A protein surface that mixes aromatic rings with acidic side chains sets a binder two tasks at once: it must shield the rings from water while giving the carboxylates polar partners. The target here, a Streptomyces protein of peptidase inhibitor family I36 (possibly one domain of it), offered such a surface to a nanobody. All structures and outcomes below were computed, and none was measured.

Target sequence: MNTRRLLRAAAAAGIVVSAVAMGTGSAGAAEKDGWLTSGEFGLFCFQNQGNSVFDLYLHDDNFSNDYFKGSQSCAGHTTNDWTESYLNLDTYEWSVHTDSNGNGTDGFIPAGYRGDASSNFRNTISSAYLN

Starting nanobody: QVQLQQSGGGLVQAGGSLRLSCAASGRTDSIYFTGWFRQAPGKEREFVGGISGSSGRTTYADSVRGRFTISRDDAKATVYLQMNSLKPEDTAVYYCATLSVPGGVRYPSNYDIWGQGTQVTVSS

Residues are numbered sequentially along each chain, not by an antibody scheme. The nanobody's three binding loops, CDR1 to CDR3, met a target strand carrying Asp106 and Phe108, along with nearby residues such as Glu93, Pro110 and Asn120. Each round made substitutions in the best nanobody so far, called the reference.

Round 1 made P102G/Y107S in CDR3, where Pro102 lay against target Tyr113 and Tyr107 against target Thr105 and Asn120. The variant ranked far lower and had no reliable docked position. Removing both rings probably cost contact surface and loop stiffness.

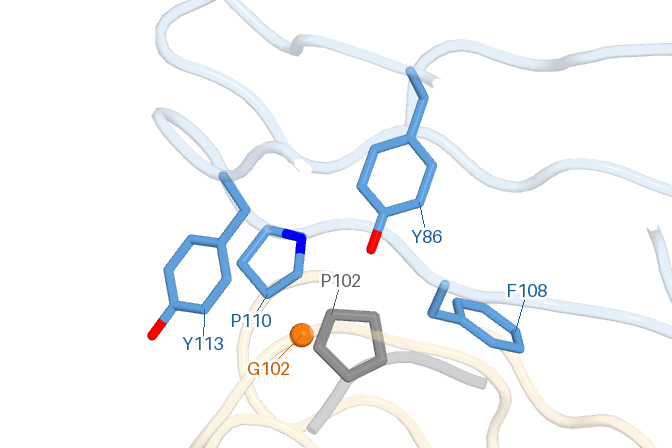
P102G beside target Tyr86, Phe108, Pro110 and Tyr113, with the old side chain gray, the new one orange and the target's residues blue. Here and below, any dashes link polar atoms that lie close in one sampled model; the text counts only contacts that most of the models share.

Round 2, P102L/S109E, replaced the same proline and CDR3 Ser109, which had no lasting target contact. Binding was predicted to weaken, and the docking was uncertain. Leucine is nonpolar but lacks proline's backbone constraint, although the added charge could also have been responsible.

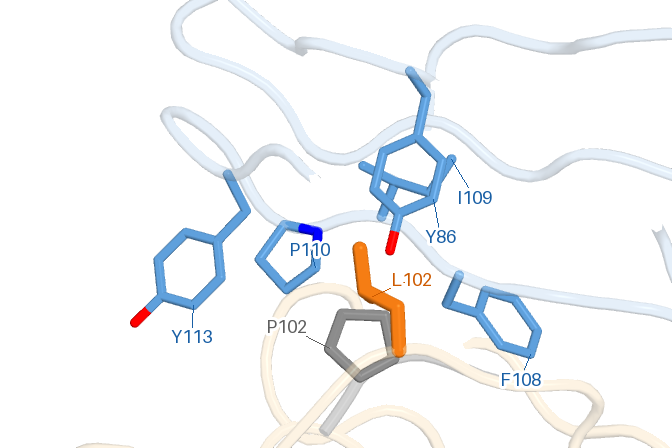
P102L with target Tyr86, Phe108, Ile109, Pro110 and Tyr113.

In round 3, F33M/S52G altered CDR1 Phe33, which rested on target Phe108, and CDR2 Ser52, a hydrogen-bond partner of target Glu93. The pair was expected to hurt greatly. No convincing complex emerged, perhaps because an aromatic contact and a hydroxyl disappeared together.

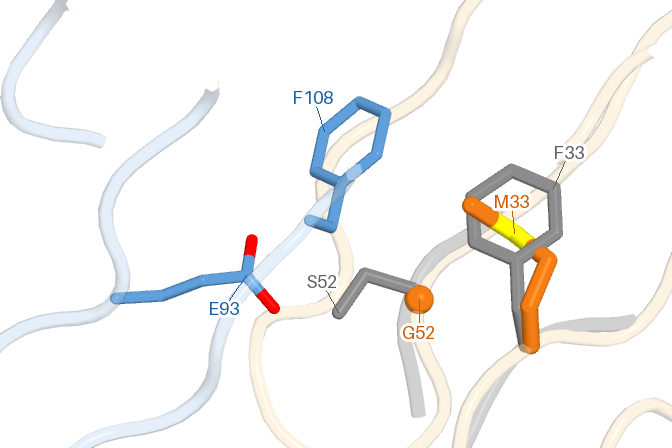
F33M/S52G laid onto the earlier design's pose, near target Glu93 and Phe108.

Round 4 tried Y32F/S54A. CDR1 Tyr32 had hydrogen-bonded to the backbone of target Phe108 and contacted both that residue and Pro110, which CDR2 Ser54 also touched. The variant was predicted to bind more tightly and became the reference.

Phe32 kept only the Pro110 contact, and Ala54 grazed target Glu93. Elsewhere, binder Gly103 formed a backbone hydrogen bond with target Phe108, binder Pro102 reached target Pro110, and binder Arg57 bonded to target Asn131, while binder Asn110 lost its bond to target Asn120. Shedding the hydroxyls may have let CDR3 settle against the strand.

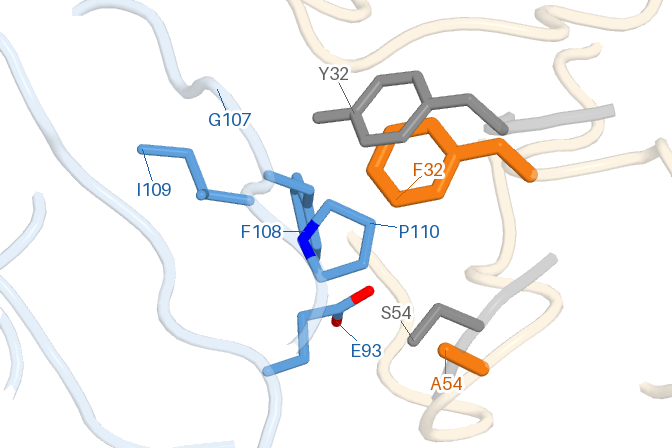
Y32F/S54A with target Glu93, Gly107, Phe108, Ile109 and Pro110.

Round 5 introduced P102A/Y107S. Pro102 now touched target Pro110 and Tyr113, while Tyr107 hydrogen-bonded to target Thr105 and lay against it and Asn120. The result was far inferior by the score, with no dependable binding mode. As in round 1, small side chains apparently could not stand in for the two rings.

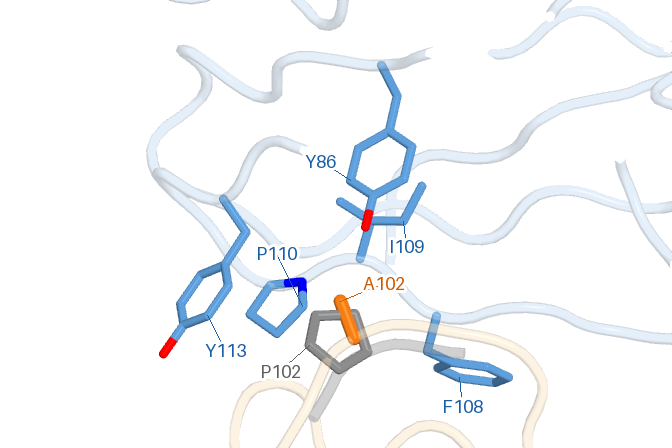
P102A with target Tyr86, Phe108, Pro110 and Tyr113.

Round 6, T59V/V105Y, changed two neighbors of target Asp106. CDR2 Thr59 hydrogen-bonded to it, and CDR3 Val105 paired with its backbone while also touching target Phe108. Much weaker binding was predicted, and the nanobody could not be placed with confidence. Valine lacks threonine's hydroxyl, and tyrosine may have crowded the backbone pairing.

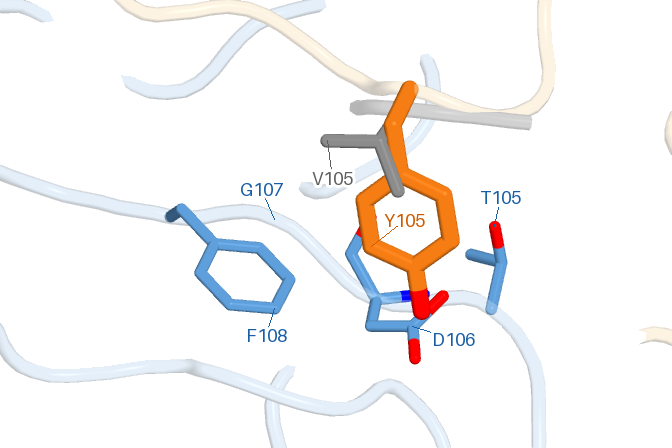
V105Y laid onto the earlier design's pose, beside target Thr105, Asp106, Gly107 and Phe108.

Round 7 applied G103T/Y107L to CDR3, where Gly103 bonded to the backbone of target Phe108 and Tyr107 still met target Thr105 and Asn120. This variant ranked far lower, without a trustworthy docking. A branched residue may have fitted poorly in glycine's place, and leucine could not supply tyrosine's hydrogen bond.

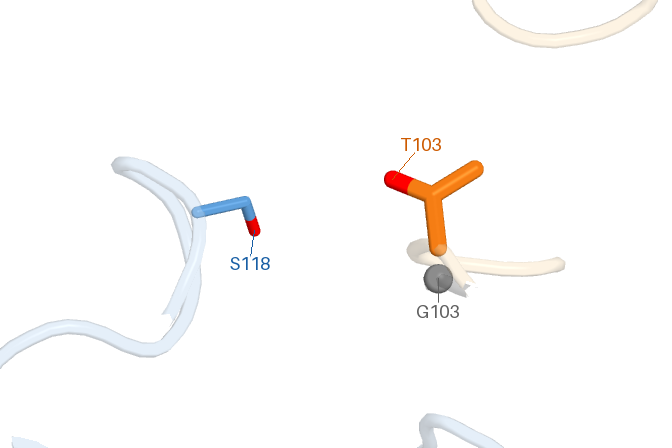
G103T laid onto the earlier design's pose, near target Ser118.

Round 8 made F32I/R57M. Phe32 touched target Pro110, while CDR2 Arg57 contacted target Phe108 and hydrogen-bonded to Asn131, but also lay near target Arg8. The substitutions were predicted to strengthen binding, and the variant became the reference.

Ile32 contacted target Phe108, Pro110 and Tyr113, and Met57 stayed against target Asn131. Broader nonpolar contact and relief from repulsion between the arginines were both plausible causes. Binder Pro102 traded target Pro110 for Tyr86, binder Ala54 replaced Ser55 in packing against target Glu93, and binder Asn110 regained its bond to target Asn120. The backbone bond from binder Gly103 vanished, so it was apparently dispensable.

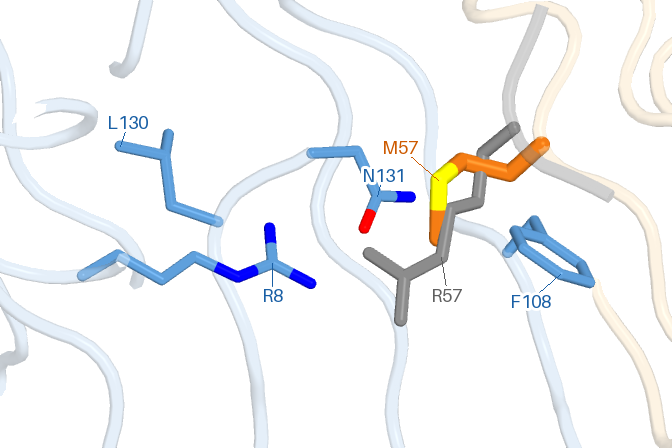
R57M with target Arg8, Phe108, Leu130 and Asn131.

In round 9, S52E/P102L replaced Ser52, which bonded to target Glu93 and touched Phe108, and Pro102, now nestled against target Tyr86, Ile109 and Tyr113. The variant was predicted to bind far more weakly, and its placement was unresolved. A glutamate facing target Glu93 would be repelled, possibly compounding the loss of proline.

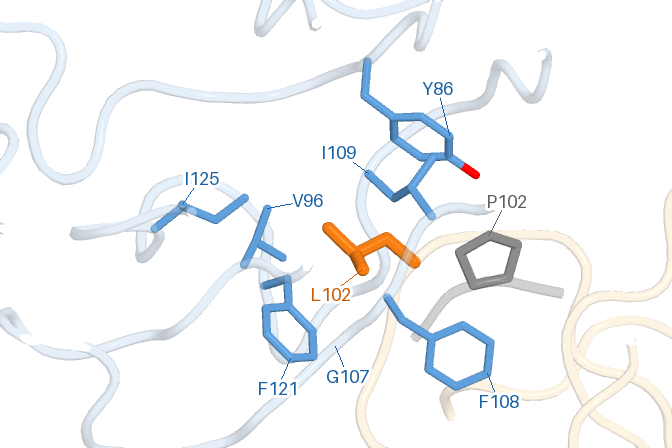
P102L with target Tyr86, Phe108, Ile109 and Phe121.

Round 10 combined I32T/G103I. Ile32 covered target Phe108, Pro110 and Tyr113, whereas Gly103 only brushed target Asp106, Gly107, Ser118 and Phe121. The variant proved far inferior by the score. Thr32 lost target Phe108, and although Ile103 reached target Val96, Ala117 and Phe121, binder Pro102 left target Tyr86. The extra bulk may have displaced CDR3, so new contacts need not have meant a better fit.

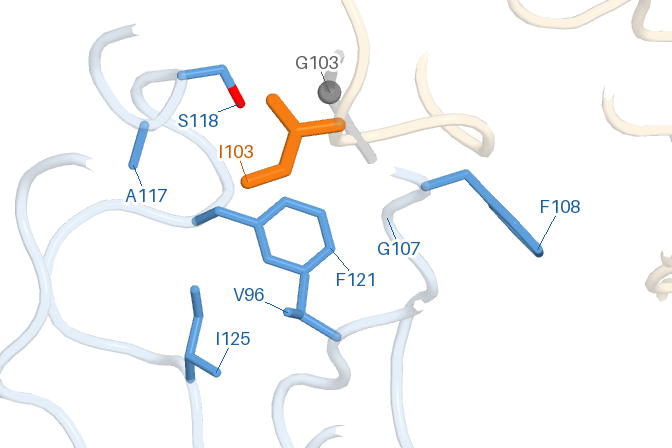
G103I with target Val96, Ala117, Ser118 and Phe121.

Round 11 tested P102I/Y107L, with Pro102 on target Tyr86, Ile109 and Tyr113, and Tyr107 on target Thr105 and Asn120. It ranked far lower. Ile102 retained the proline's partners and added target Pro110, and binder Arg106 gained a salt bridge to target Asp106. However, Leu107 scarcely reached target Asn120, and binder Ile32 lost target Tyr113. The contacts explained the large drop only in part, and loop shape may also have mattered.

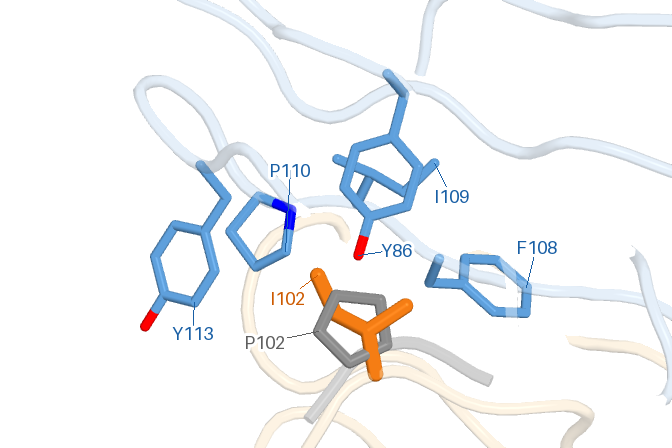
P102I with target Tyr86, Phe108, Ile109, Pro110 and Tyr113.

Round 12, I32T/M57R, exchanged the isoleucine on target Phe108, Pro110 and Tyr113 and the methionine on target Asn131. The change was expected to hurt. Thr32 again lost target Phe108, while Arg57 touched that ring and bonded to target Asn131 but returned a positive charge to the vicinity of target Arg8. This supported the reading of round 8 without separating the two positions.

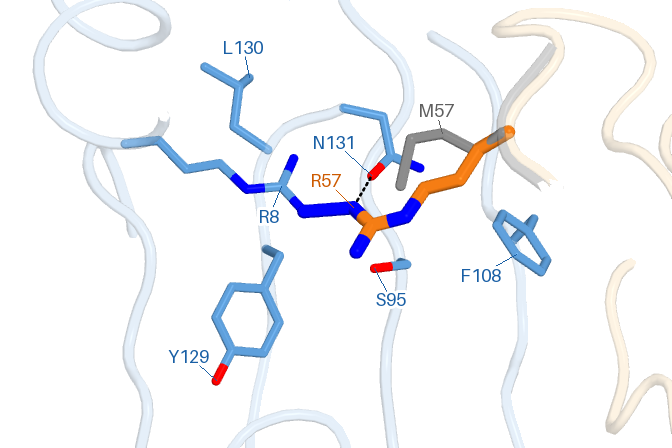
M57R with target Arg8, Phe108, Leu130 and Asn131.

Round 13 made F33K/T59N, where Phe33 lay on target Phe108 and Thr59 bonded to target Asp106. Predicted binding weakened sharply, and no well-defined complex was found. Lysine probably put a charge where an aromatic face was suited, and asparagine may not have matched threonine's bonding geometry.

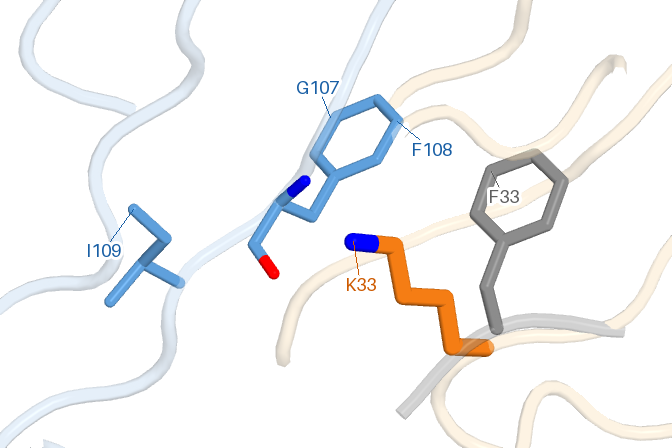
F33K laid onto the earlier design's pose, beside target Gly107, Phe108 and Ile109.

In round 14, P102S/V105I altered the proline against target Tyr86, Ile109 and Tyr113 and the valine against target Asp106 and Phe108. The variant ranked far lower and docked unreliably. Serine would poorly serve a nonpolar patch, though even the small enlargement of the valine could have contributed.

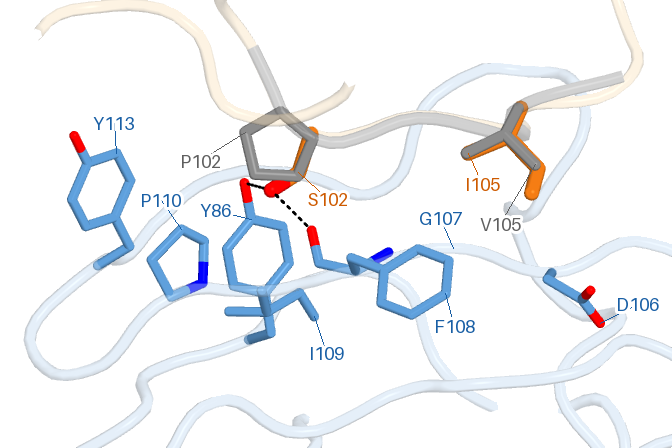
P102S/V105I with target Tyr86, Asp106, Phe108, Ile109 and Tyr113.

Round 15, S55N/P102F, replaced that proline together with CDR2 Ser55, another hydrogen-bond partner of target Glu93. It was expected to hurt severely, and the binding mode was left in doubt. Phenylalanine may have been too large or left the loop too flexible, and asparagine may have disturbed the bond to the glutamate.

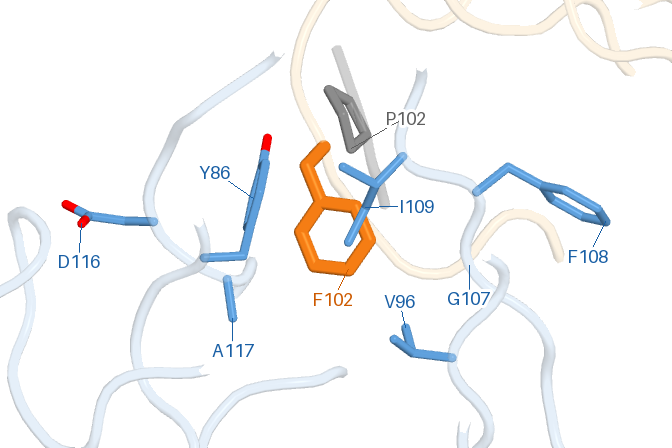
P102F with target Tyr86, Val96, Phe108 and Ile109.

Round 16 introduced G104D/N110S in CDR3. Gly104 lightly touched target Thr105, Asp106, Ser118 and Phe121, and Asn110 hydrogen-bonded to target Asn120. The variant was predicted to bind more tightly and became the reference.

Asp104 hydrogen-bonded to target Thr105 and Asn120 and fitted against both and Phe121, while Ser110 made no persistent contact. Binder Arg106 formed a salt bridge with target Asp106, and binder Tyr107 moved off target Thr105. The aspartate probably filled an underused polar niche, taking over the bond to target Asn120, although it was not tested alone.

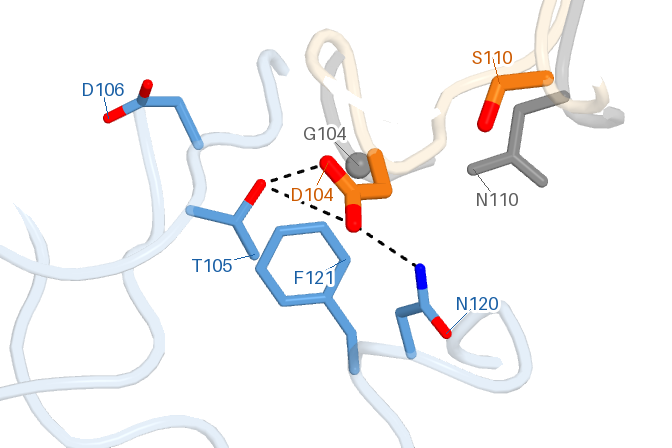
G104D/N110S with target Thr105, Asp106, Asn120 and Phe121.

This variant was the best overall. Carrying Y32I/S54A/R57M/G104D/N110S, it ranked far higher than the starting nanobody and had a confidently predicted interface.

Final nanobody: QVQLQQSGGGLVQAGGSLRLSCAASGRTDSIIFTGWFRQAPGKEREFVGGISGASGMTTYADSVRGRFTISRDDAKATVYLQMNSLKPEDTAVYYCATLSVPGDVRYPSSYDIWGQGTQVTVSS

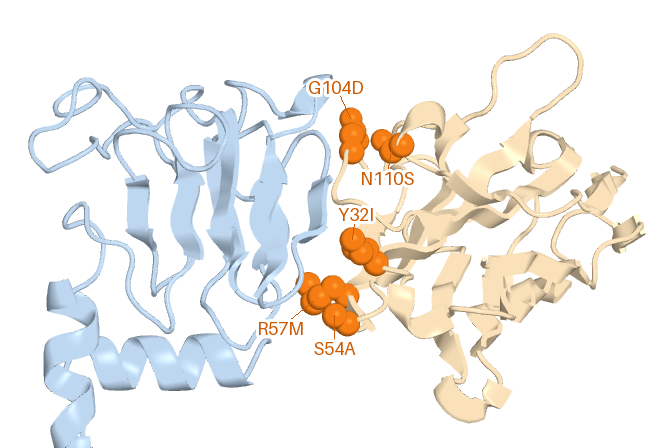
The whole final complex, with the target pale blue, the binder pale orange and side chains that differ from the start as orange spheres.

Because substitutions came in pairs, the preferences at single positions remain inferences. The predictions favor nonpolar cover for target Phe108, Pro110 and Tyr113, supplied by binder Ile32, with Phe33 and Val105 also on the target's Phe108 ring. They favor proline at binder position 102, against target Tyr86, Ile109 and Tyr113, since every variant replacing it ranked lower. Around this core, they favor binder Ser52 and Ser55 as hydroxyl partners for target Glu93, with a small alanine at 54. Target Asp106 is served by the binder's Thr59 hydroxyl, Val105 backbone and Arg106 charge, and target Thr105 and Asn120 by a short hydrogen-bond acceptor, binder Asp104.

The predictions disfavor like charges near target Arg8 or Glu93, making neutral methionine the preferred residue at binder position 57. They also disfavor threonine at binder position 32, loss of the ring at 33, and added bulk at 103 or 105. Replacements of binder Tyr107 appeared only in much poorer variants, so the predictions favor keeping it too, although its contacts had receded in the final model.